# Side-chain replacements in an antibody Fv against ribosomal protein bL12

Target, large ribosomal subunit protein bL12: MSKVQEVLDIVKEMSVLELSELVEAMEEEFGVSAAAPAPAAAPAAGGDQGGAEAAEQTEFDVVLNDAGQKKIQVIKAVKEATGMGLKEAKALADELPKAVKEKVSKEEAEELKEKIEEAGGDVEIK

Starting Fv: VH: EVQLVESGGGLVQPGGSLRLSCAASGFTVSDYHMHWVRQAPGKGLEWVASIILLISYTSYADSVKGRFTISADTSKNTAYLQMNSLRAEDTAVYYCARSNRYRTPDGGTRTLRNLHYWGQGTLVTVSS VL: DIQMTQSPSSLSASVGDRVTITCRASQSVSNYLAWYQQKPGKAPKLLIYSASSLQSGVPSRFSGSRSGTDFTLTISSLQPEDFATYYCQQGQKVPWTFGQGTKVEIK

Computed backbone of the complex, before any changes:
């Protein structure tokens, strides 16, 4: 049995959460990313640096940290803002902090944050 | 509120052993990456060890590998650092720290690879 | 191992000054770079994570930026409570490593 097959057999027994943690550990151990390298974002063209380039984040996660005292209102806001089902929105509120949406633009992230914060949620863009 | 309280520091002779404790409250230690970081008197910060309890993963700085063991006990919500074969250069304030993370919609987690919460530190002095 | 080289090792500044501290990684650390503030006798406090993201509860006068393997912490208008030692830390690869620190003192 190959080393690869032995590893796959072990991984098949792992939960999604365990596998996620394993990937994090491997990335830190080897100093790599399991995701394919994103195409290099064009460097921000800038007249504002003397030979330095700023690398701007282009994809953001919207993280609900806490539902606050108005949990039902926050669940409704999450459902309406993301289009997820009510069951999914309720489950999300039970596993905080949790991303309500991943890999969205800055503009979309801020719009989502505003909507959920209006309902009383504690939201961060990461 | 998240709190980390270290204990178990003290004076020990070279070659001796100590066990440090990091009592956690406001979260469950199995849900987060836990770390030990030390600082020798008048010096900078040095990462010592990390644990991901959920998958039983540990990692160590080369300077302590084979001598120190990080562990955690979910029933006591406490992380530990067992320090054996202590040397004078191990003299430092030892901090317990926790990384931040958030859950992802696919059921996984994403860790921010930083040290957001720190304890107050406990002093370990290795001296004859 | 990834070495983090901070400069300057110390600086003197007055309240209201703009302060800039740099940190250079010996190889790519992506955006896995954090900045900490430490006052004497206290644990470090996280200021900036992911190179440029401000930690909740940290004053907006603190900012971080990245250019390749060069990272900068800026304090736009130094306040009396900002006199401390500052550290960068990379989280790209085990062992995690810190810069040597930059002490910011009263001029």
């Amino acid at each position: 049995m190959s080393k690869v097959q032995e590893v796959l057999d072990i991984v098949k027994e792992m939960s999604v959460l365990e596998l996620s943690e394993l990937v994090e550990a491997m990335e830190e151990e080897f100093g790599v990313s399991a995701a394919a390298p994103a195409p290099a974002a064009a460097p921000a063209a800038g007249g504002d640096q003397g030979g330095a380039e700023a690398a701007e984040q282009t994809e953001f996660d919207v993280v609900l940290n806490d539902a606050g005292q108005k949990k039902i209102q926050v669940i409704k806001a999450v459902k309406e803002a993301t289009g997820m089902g009510l069951k999914e929105a309720k489950a999300l509120a039970d596993e905080l902090p949790k991303a309500v949406k991943e890999k969205v633009s800055k503009e979309e992230a801020e719009e989502l944050k505003e909507k959920i914060e209006e309902a009383g949620g504690d939201v961060e863009i990461k | 509120e998240v709190q980390l309280v270290e204990s178990g520091g003290g004076l020990v002779q070279p070659g001796g052993s100590l066990r440090l404790s990091c009592a956690a409250s406001g979260f469950t230690v199995s849900d987060y990456h836990m770390h030990w970081v030390r600082q020798a008197p008048g010096k900078g910060l040095e990462w010592v060890a990390s644990i991901i309890l959920l998958i039983s993963y540990t990692s160590y700085a080369d300077s302590v590998k084979g001598r120190f063991t990080i562990s955690a006990d979910t029933s006591k919500n406490t992380a530990y650092l067992q320090m054996n074969s202590l040397r004078a250069e191990d003299t430092a304030v030892y901090y317990c720290a926790r990384s931040n993370r958030y859950r992802t919609p696919d059921g996984g987690t994403r860790t921010l690879r930083n040290l957001h919460y720190w304890g107050q530190g406990t002093l370990v002095t290795v001296s004859s | 191992d990834i070495q983090m080289t901070q400069s300057p090792s110390s600086l003197s500044a007055s309240v209201g000054d703009r302060v800039t501290i740099t940190c250079r990684a010996s190889q790519s650390v992506s955006n896995y770079l954090a900045w900490y503030q430490q006052k004497p006798g206290k644990a470090p406090k996280l200021l900036i994570y992911s190179a440029s993201s401000l930690q909740s509860g940290v004053p907006s006068r603190f900012s971080g930026s990245r250019s390749g393997t060069d990272f900068t912490l800026t304090i736009s208008s130094l306040q009396p409570e900002d006199f401390a030692t500052y550290y960068c830390q990379q989280g790209q690869k085990v062992p995690w490593t810190f810069g040597q620190g930059t002490k910011v003192e009263i001029k």

The site had two parts, both rich in acidic residues. One was a helical stretch from target Val16 to Phe30. The other was a strand surface and adjoining loop that included target Asp61, Val63, Pro97 to Glu102, and Lys126. Heavy CDR-H2 and light CDR-L3 met the helical stretch, while heavy CDR-H3 reached both parts.

Binder residues are labelled heavy or light and numbered sequentially along each chain, not by an antibody scheme. Each candidate was built on and compared with the incumbent, the best design so far. All structures and binding effects here were computed, not observed.

## 1. Heavy p.Tyr102Arg + p.Arg103Lys

Predicted binding was reduced. Heavy Tyr102 had hydrogen-bonded to target Asp61 and packed against Asp61, Val63, Pro97, Ala99 and Lys126. Heavy Arg103 had formed backbone hydrogen bonds with target Pro97 and Ala99. Neither new residue held a stable contact, and the pose shifted, with heavy Arg110 trading target Asp61 and Glu102 for Glu24 and Glu27. A flexible cation was probably a poor substitute for a ring on this partly nonpolar patch.

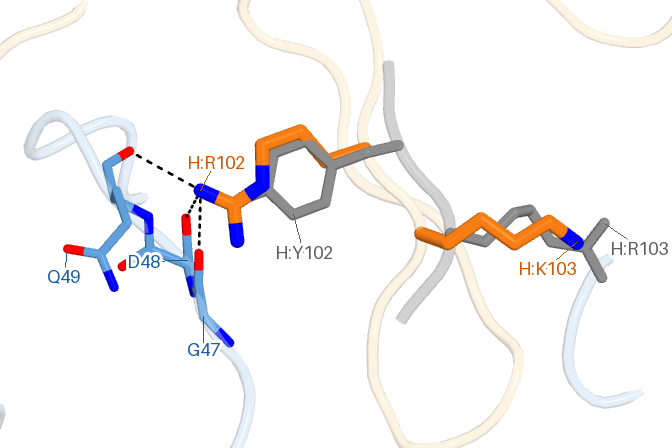
Heavy p.Tyr102Arg + p.Arg103Lys near target Gly47, Asp48 and Gln49, with the old binder laid onto the new pose, old side chains gray, new ones orange and target residues blue. In every panel, a dashed line is a polar contact in that particular model; the text counts only contacts that most of the models share.

## 2. Heavy p.Tyr102Arg + p.Pro105Arg

This candidate was a poorer predicted binder. The tyrosine's contacts disappeared, as did the packing of heavy Pro105 on target Glu102, and neither arginine found a lasting partner. In the shifted pose, even the retained heavy Arg103 lost its backbone bonds, suggesting that they depended on neighbouring residues to position the loop.

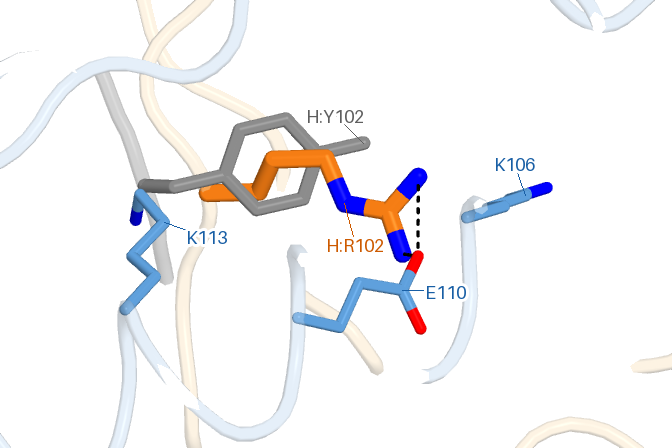
Heavy p.Tyr102Arg near target Lys106, Glu110 and Lys113, with the old binder laid onto the new pose.

## 3. Heavy p.Leu54Phe + p.Tyr102Arg

Predicted binding fell sharply. Heavy Leu54 had rested against target Leu17 and Glu18, so the pair disturbed both parts of the site. The candidate could not be placed reliably on the target. A rigid phenyl ring may have fitted the helix poorly, compounding the loss of the tyrosine.

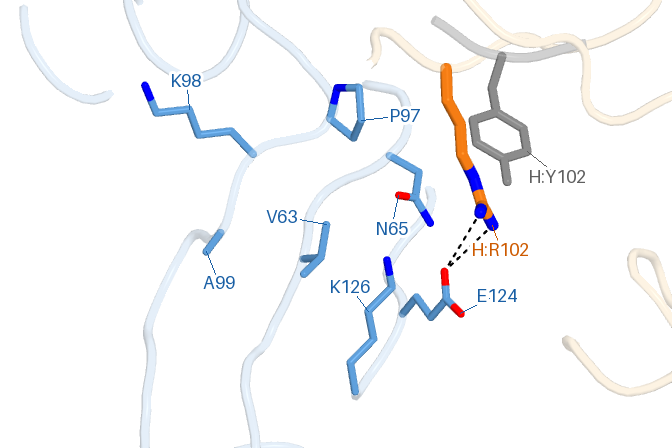
Heavy p.Tyr102Arg with target Val63, Pro97, Ala99, Lys126 and their neighbours.

## 4. Heavy p.Pro105Leu + p.Gly108Ala

Predicted binding was improved, and this candidate became the incumbent. Where heavy Pro105 had touched only target Glu102, leucine packed against Ala99, Val100 and Glu102 and made a backbone hydrogen bond to Glu102. Leucine offers longer nonpolar reach and the backbone NH that proline lacks, both plausible advantages beside a strand.

Heavy Ala108, like the glycine before it, only grazed the helix. Elsewhere, light Tyr49 gained a hydrogen bond to target Glu124, and heavy Arg110 lost its salt bridge to target Glu102. The contacts pointed to the leucine, though it was not tested alone.

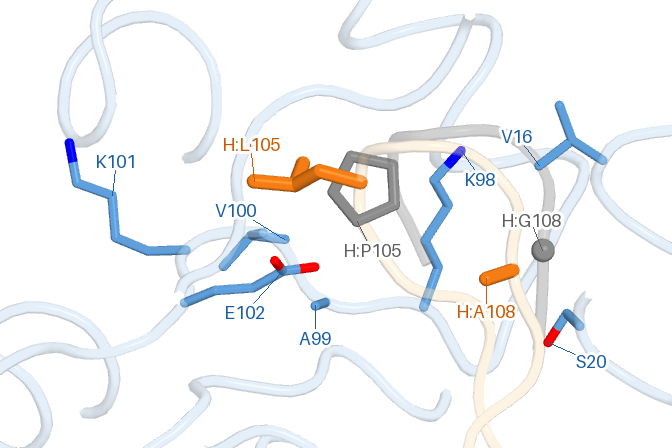
Heavy p.Pro105Leu + p.Gly108Ala with target Val16, Ser20 and Lys98 to Glu102.

## 5. Heavy p.Tyr102Trp + p.Leu105Pro

The pair was predicted to weaken binding greatly, and no dependable pose emerged. Restoring proline removed the leucine that had lain along the target strand. Tryptophan kept heavy position 102 aromatic, but it is larger and lacks the hydroxyl suited to target Asp61. Since the starting design had held a pose with proline, the tryptophan was the likelier source of disruption.

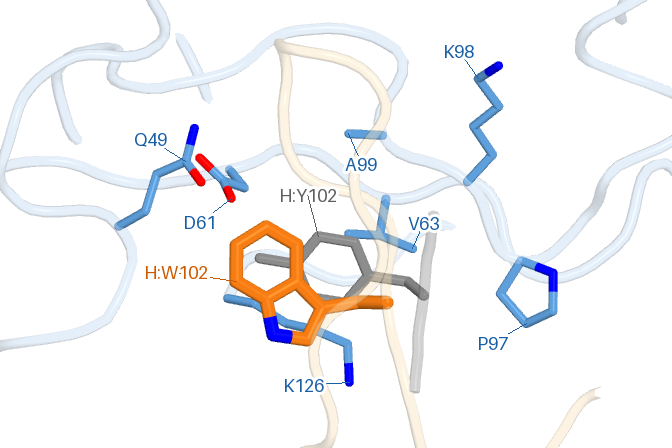
Heavy p.Tyr102Trp near target Asp61, Val63, Pro97 and Lys126, with the candidate laid onto the earlier design's pose.

## 6. Heavy p.Leu105Pro + p.Asp106Gly

Predicted binding dropped. Heavy Pro105 kept contact with target Glu102 but lacked the leucine's backbone bond and its packing on target Ala99 and Val100. Heavy position 106 merely brushed target Val16 with either residue. This again favored leucine, although glycine might also have loosened the loop.

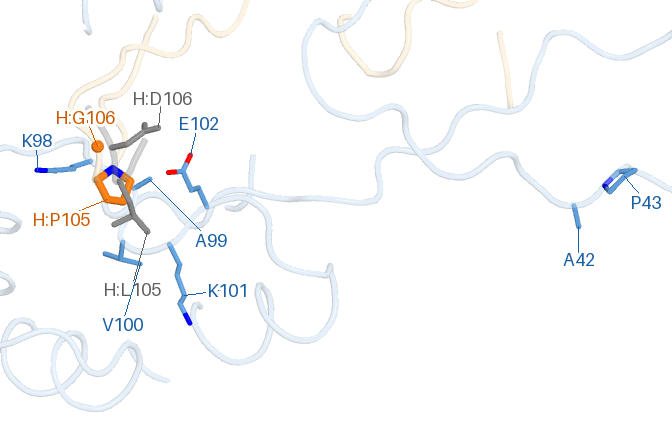
Heavy p.Leu105Pro + p.Asp106Gly with target Ala42, Pro43 and Lys98 to Glu102.

## 7. Heavy p.Arg101Tyr + p.Arg113Phe

The result was a much poorer predicted binder, with no trustworthy pose. Heavy Arg101 had been marginal, just reaching target Pro97, but heavy Arg113 had formed salt bridges with target Glu24 and Glu27 and packed on Glu28. Removing two positive charges probably spoiled the match to this acidic surface.

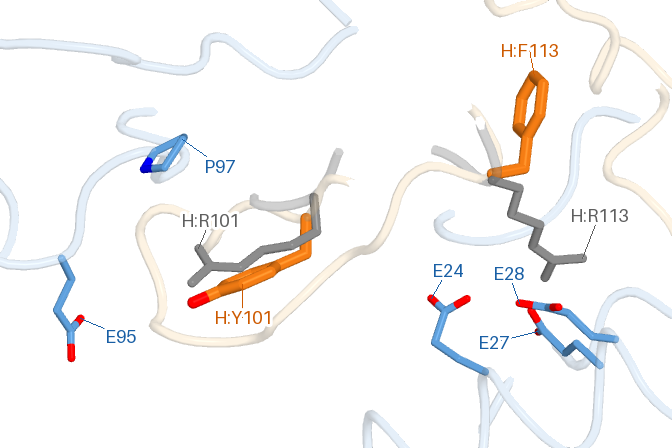
Heavy p.Arg101Tyr + p.Arg113Phe near target Glu24, Glu27, Glu28 and Pro97, with the candidate laid onto the earlier design's pose.

## 8. Heavy p.Leu54Met + p.Ala108Gly

These replacements were predicted to strengthen binding, giving a new incumbent that carried heavy Met54 and Leu105. Methionine packed on target Leu17 and Glu18 just as leucine had, and the restored heavy Gly108 stayed peripheral. Light Tyr49 lost a hydrogen bond to target Lys126. The contacts did not explain the gain, though an unbranched, flexible side chain may have settled more easily against the helix.

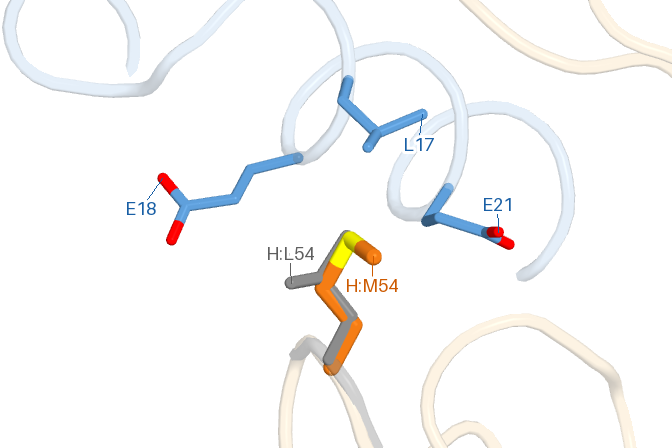
Heavy p.Leu54Met with target Leu17, Glu18 and Glu21.

## 9. Heavy p.Arg103Gln + light p.Ser56Gln

Predicted binding was reduced. Heavy Gln103 preserved the backbone bonds to target Pro97 and Ala99 and the packing on Lys98. Light Gln56 hydrogen-bonded to target Asp122, whereas the serine had only skimmed Glu124. Heavy Thr111 lost its packing on target Glu24. The contacts gave no clear cause, but losing a positive charge near an acidic target may have mattered.

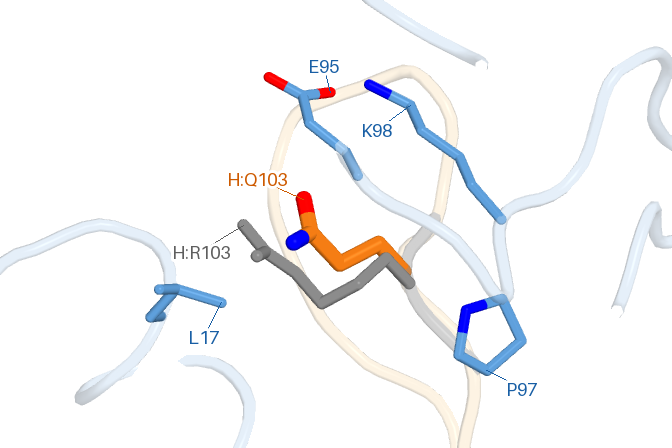
Heavy p.Arg103Gln with target Leu17, Glu95, Pro97 and Lys98.

## 10. Heavy p.Met54Leu + p.Thr104Leu

Predicted binding was greatly reduced. Heavy Leu54 still met target Leu17 and Glu18. Heavy Thr104 had lightly touched target Lys98 and Glu102, and its replacement made no stable contact. The pose shifted, and heavy Tyr102 lost target Asp61 and Val63, a loss that new polar contacts to target Glu24 and Glu27 did not offset. Earlier incumbents had held the pose with heavy Leu54, suggesting that the bulkier residue at 104 displaced the loop.

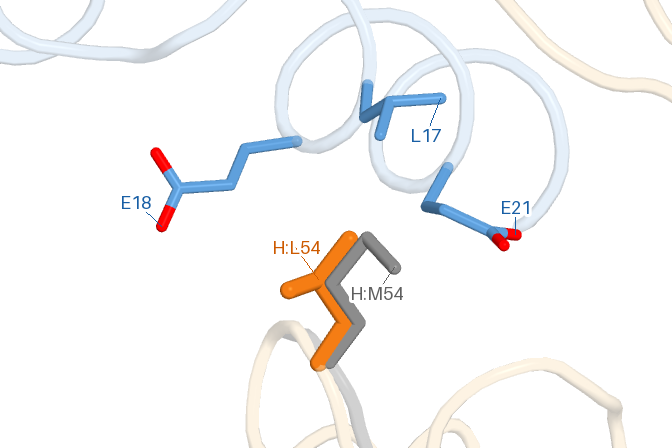
Heavy p.Met54Leu near target Leu17, Glu18 and Glu21, with the old binder laid onto the new pose.

## 11. Heavy p.Arg113Tyr + light p.Gln92Ser

This pair made a far poorer predicted binder. Heavy Tyr113 still packed on target Glu28 but could not form the salt bridge to Glu27. Light Ser92, apparently too short, lost the glutamine's hydrogen bond to the backbone of target Gly31. Light Trp96 also lost its bond to target Glu28. New polar contacts from heavy Arg101 and Thr111 did not compensate.

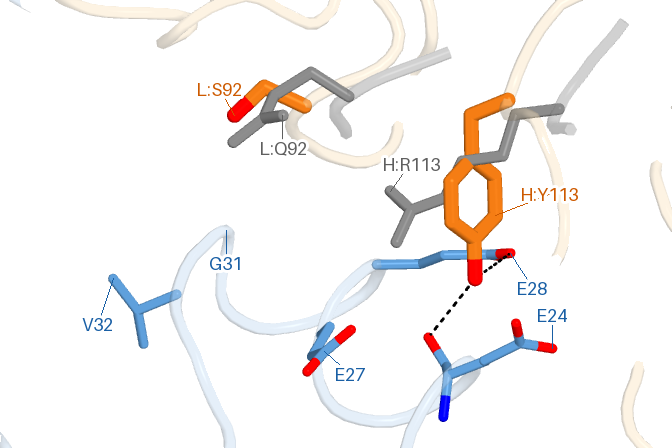
Heavy p.Arg113Tyr + light p.Gln92Ser with target Glu24, Glu27, Glu28, Gly31 and Val32.

## 12. Heavy p.Tyr57His + p.Tyr102Thr

A large loss of binding was predicted. Heavy His57 retained the tyrosine's packing on target Ala25 and its hydrogen bond to Glu29. Heavy Thr102, however, held none of the former contacts on the strand surface. The pose moved, and heavy Leu112 came off target Lys126. Threonine has a hydroxyl but probably lacked the reach and breadth this patch needed.

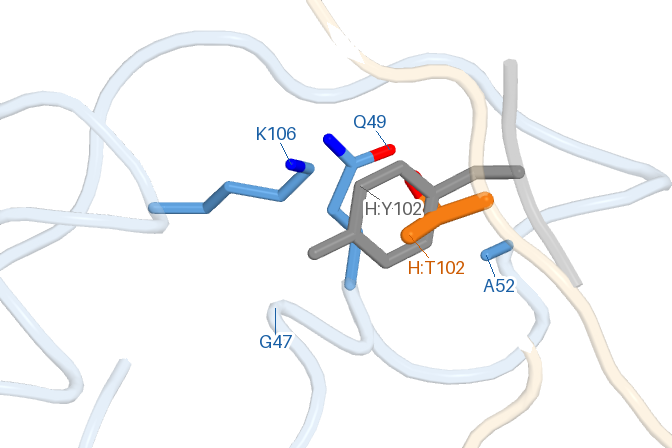
Heavy p.Tyr102Thr near target Gly47, Gln49, Ala52 and Lys106, with the old binder laid onto the new pose.

## 13. Heavy p.Gly108Tyr + light p.Val94Arg

Predicted binding declined. Heavy Tyr108 packed on target Val16 and Ser20, which glycine had scarcely reached. Light Arg94 kept the backbone bond to target Glu28 and added a salt bridge to it, but lost the valine's packing on target Glu29. The added contacts did not account for the decline; loop strain or the cost of ordering larger side chains may have outweighed them.

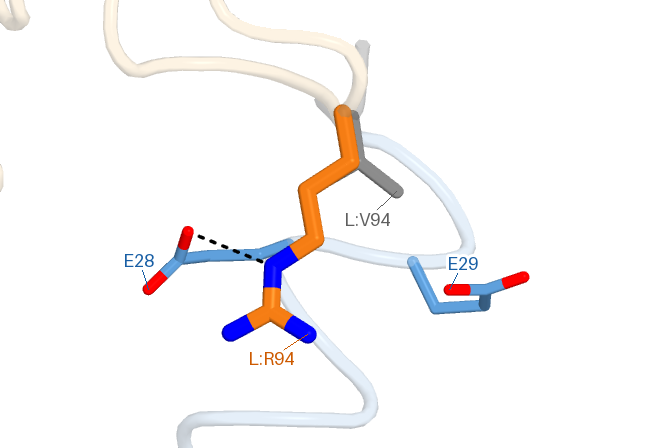
Light p.Val94Arg with target Glu28 and Glu29.

## 14. Heavy p.Leu105Tyr + light p.Ser56Arg

The replacements were predicted to weaken binding. In the incumbent, heavy Leu105 packed along target Val100, Lys101 and Glu102. Tyrosine kept the backbone bond to target Glu102 and added a bond to the Val100 backbone, but packed only on Val100. Light Arg56 gained a salt bridge to target Asp122. Broad aliphatic packing may have been worth more than these polar additions.

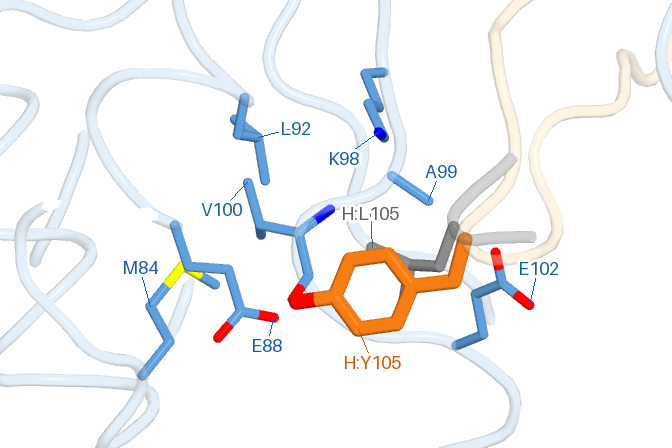
Heavy p.Leu105Tyr with target Lys98, Ala99, Val100, Glu102 and nearby residues.

## 15. Heavy p.Met54Leu + p.Leu112Arg

Predicted binding was much weaker. Both positions kept their partners: target Leu17 and Glu18 for heavy 54, and target Lys126 for heavy 112. Heavy Leu105 lost target Lys101, while heavy Arg113 gained a salt bridge to target Glu24. Placing arginine against a lysine plausibly introduced repulsion, but that effect could not be separated from the loss of methionine.

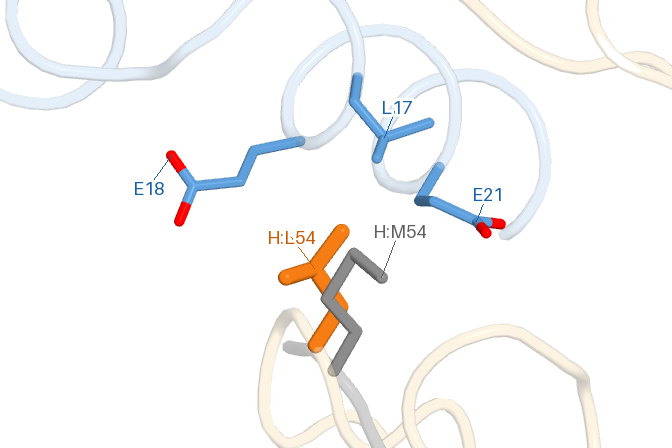
Heavy p.Met54Leu with target Leu17, Glu18 and Glu21.

## The final design

Candidate 8 was the best overall: VH: EVQLVESGGGLVQPGGSLRLSCAASGFTVSDYHMHWVRQAPGKGLEWVASIILMISYTSYADSVKGRFTISADTSKNTAYLQMNSLRAEDTAVYYCARSNRYRTLDGGTRTLRNLHYWGQGTLVTVSS VL: DIQMTQSPSSLSASVGDRVTITCRASQSVSNYLAWYQQKPGKAPKLLIYSASSLQSGVPSRFSGSRSGTDFTLTISSLQPEDFATYYCQQGQKVPWTFGQGTKVEIK

It differed from the start by heavy p.Leu54Met + p.Pro105Leu and was a much better predicted binder, with an interface modelled at moderate confidence.

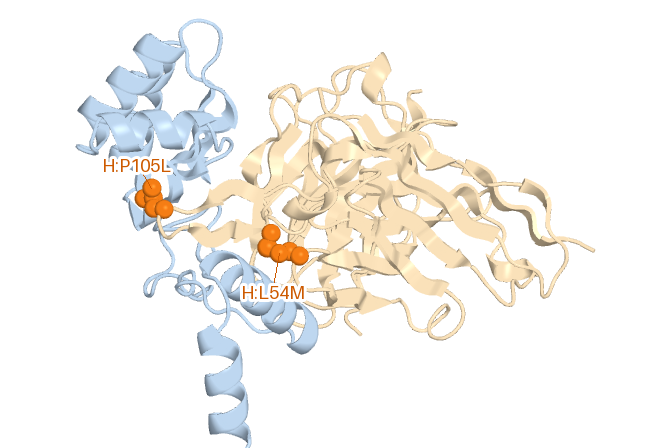
The final complex, with the target pale blue, the binder pale orange and the side chains that differ from the start as orange spheres.

## What the predictions favored

Replacements came in pairs, so single-position preferences remained inferences. On the strand surface, the predictions favored tyrosine at heavy 102, spanning target Asp61, Val63, Pro97, Ala99 and Lys126; every candidate with arginine, tryptophan or threonine there fared worse. They also favored arginine at heavy 103 and leucine at heavy 105, both backbone-bonded to the target, with a small threonine between them and nonpolar leucine at heavy 112 against target Lys126.

On the helical stretch, they favored flexible methionine at heavy 54 against target Leu17 and Glu18, arginine at heavy 113 for target Glu27, and glutamine at light 92 to reach the target Gly31 backbone. Heavy His33 and Tyr57 and light Trp96 supplied hydrogen bonds to target Glu21, Glu29 and Glu28, respectively.

The predictions argued against proline or tyrosine at heavy 105, bulk at heavy 104 or 108, aromatics at heavy 113 and a cation facing target Lys126. Despite the target's acidity, no candidate that introduced an arginine improved predicted binding. Keeping the existing salt bridges and the fit of CDR-H3 along the strands appeared more useful than adding charge.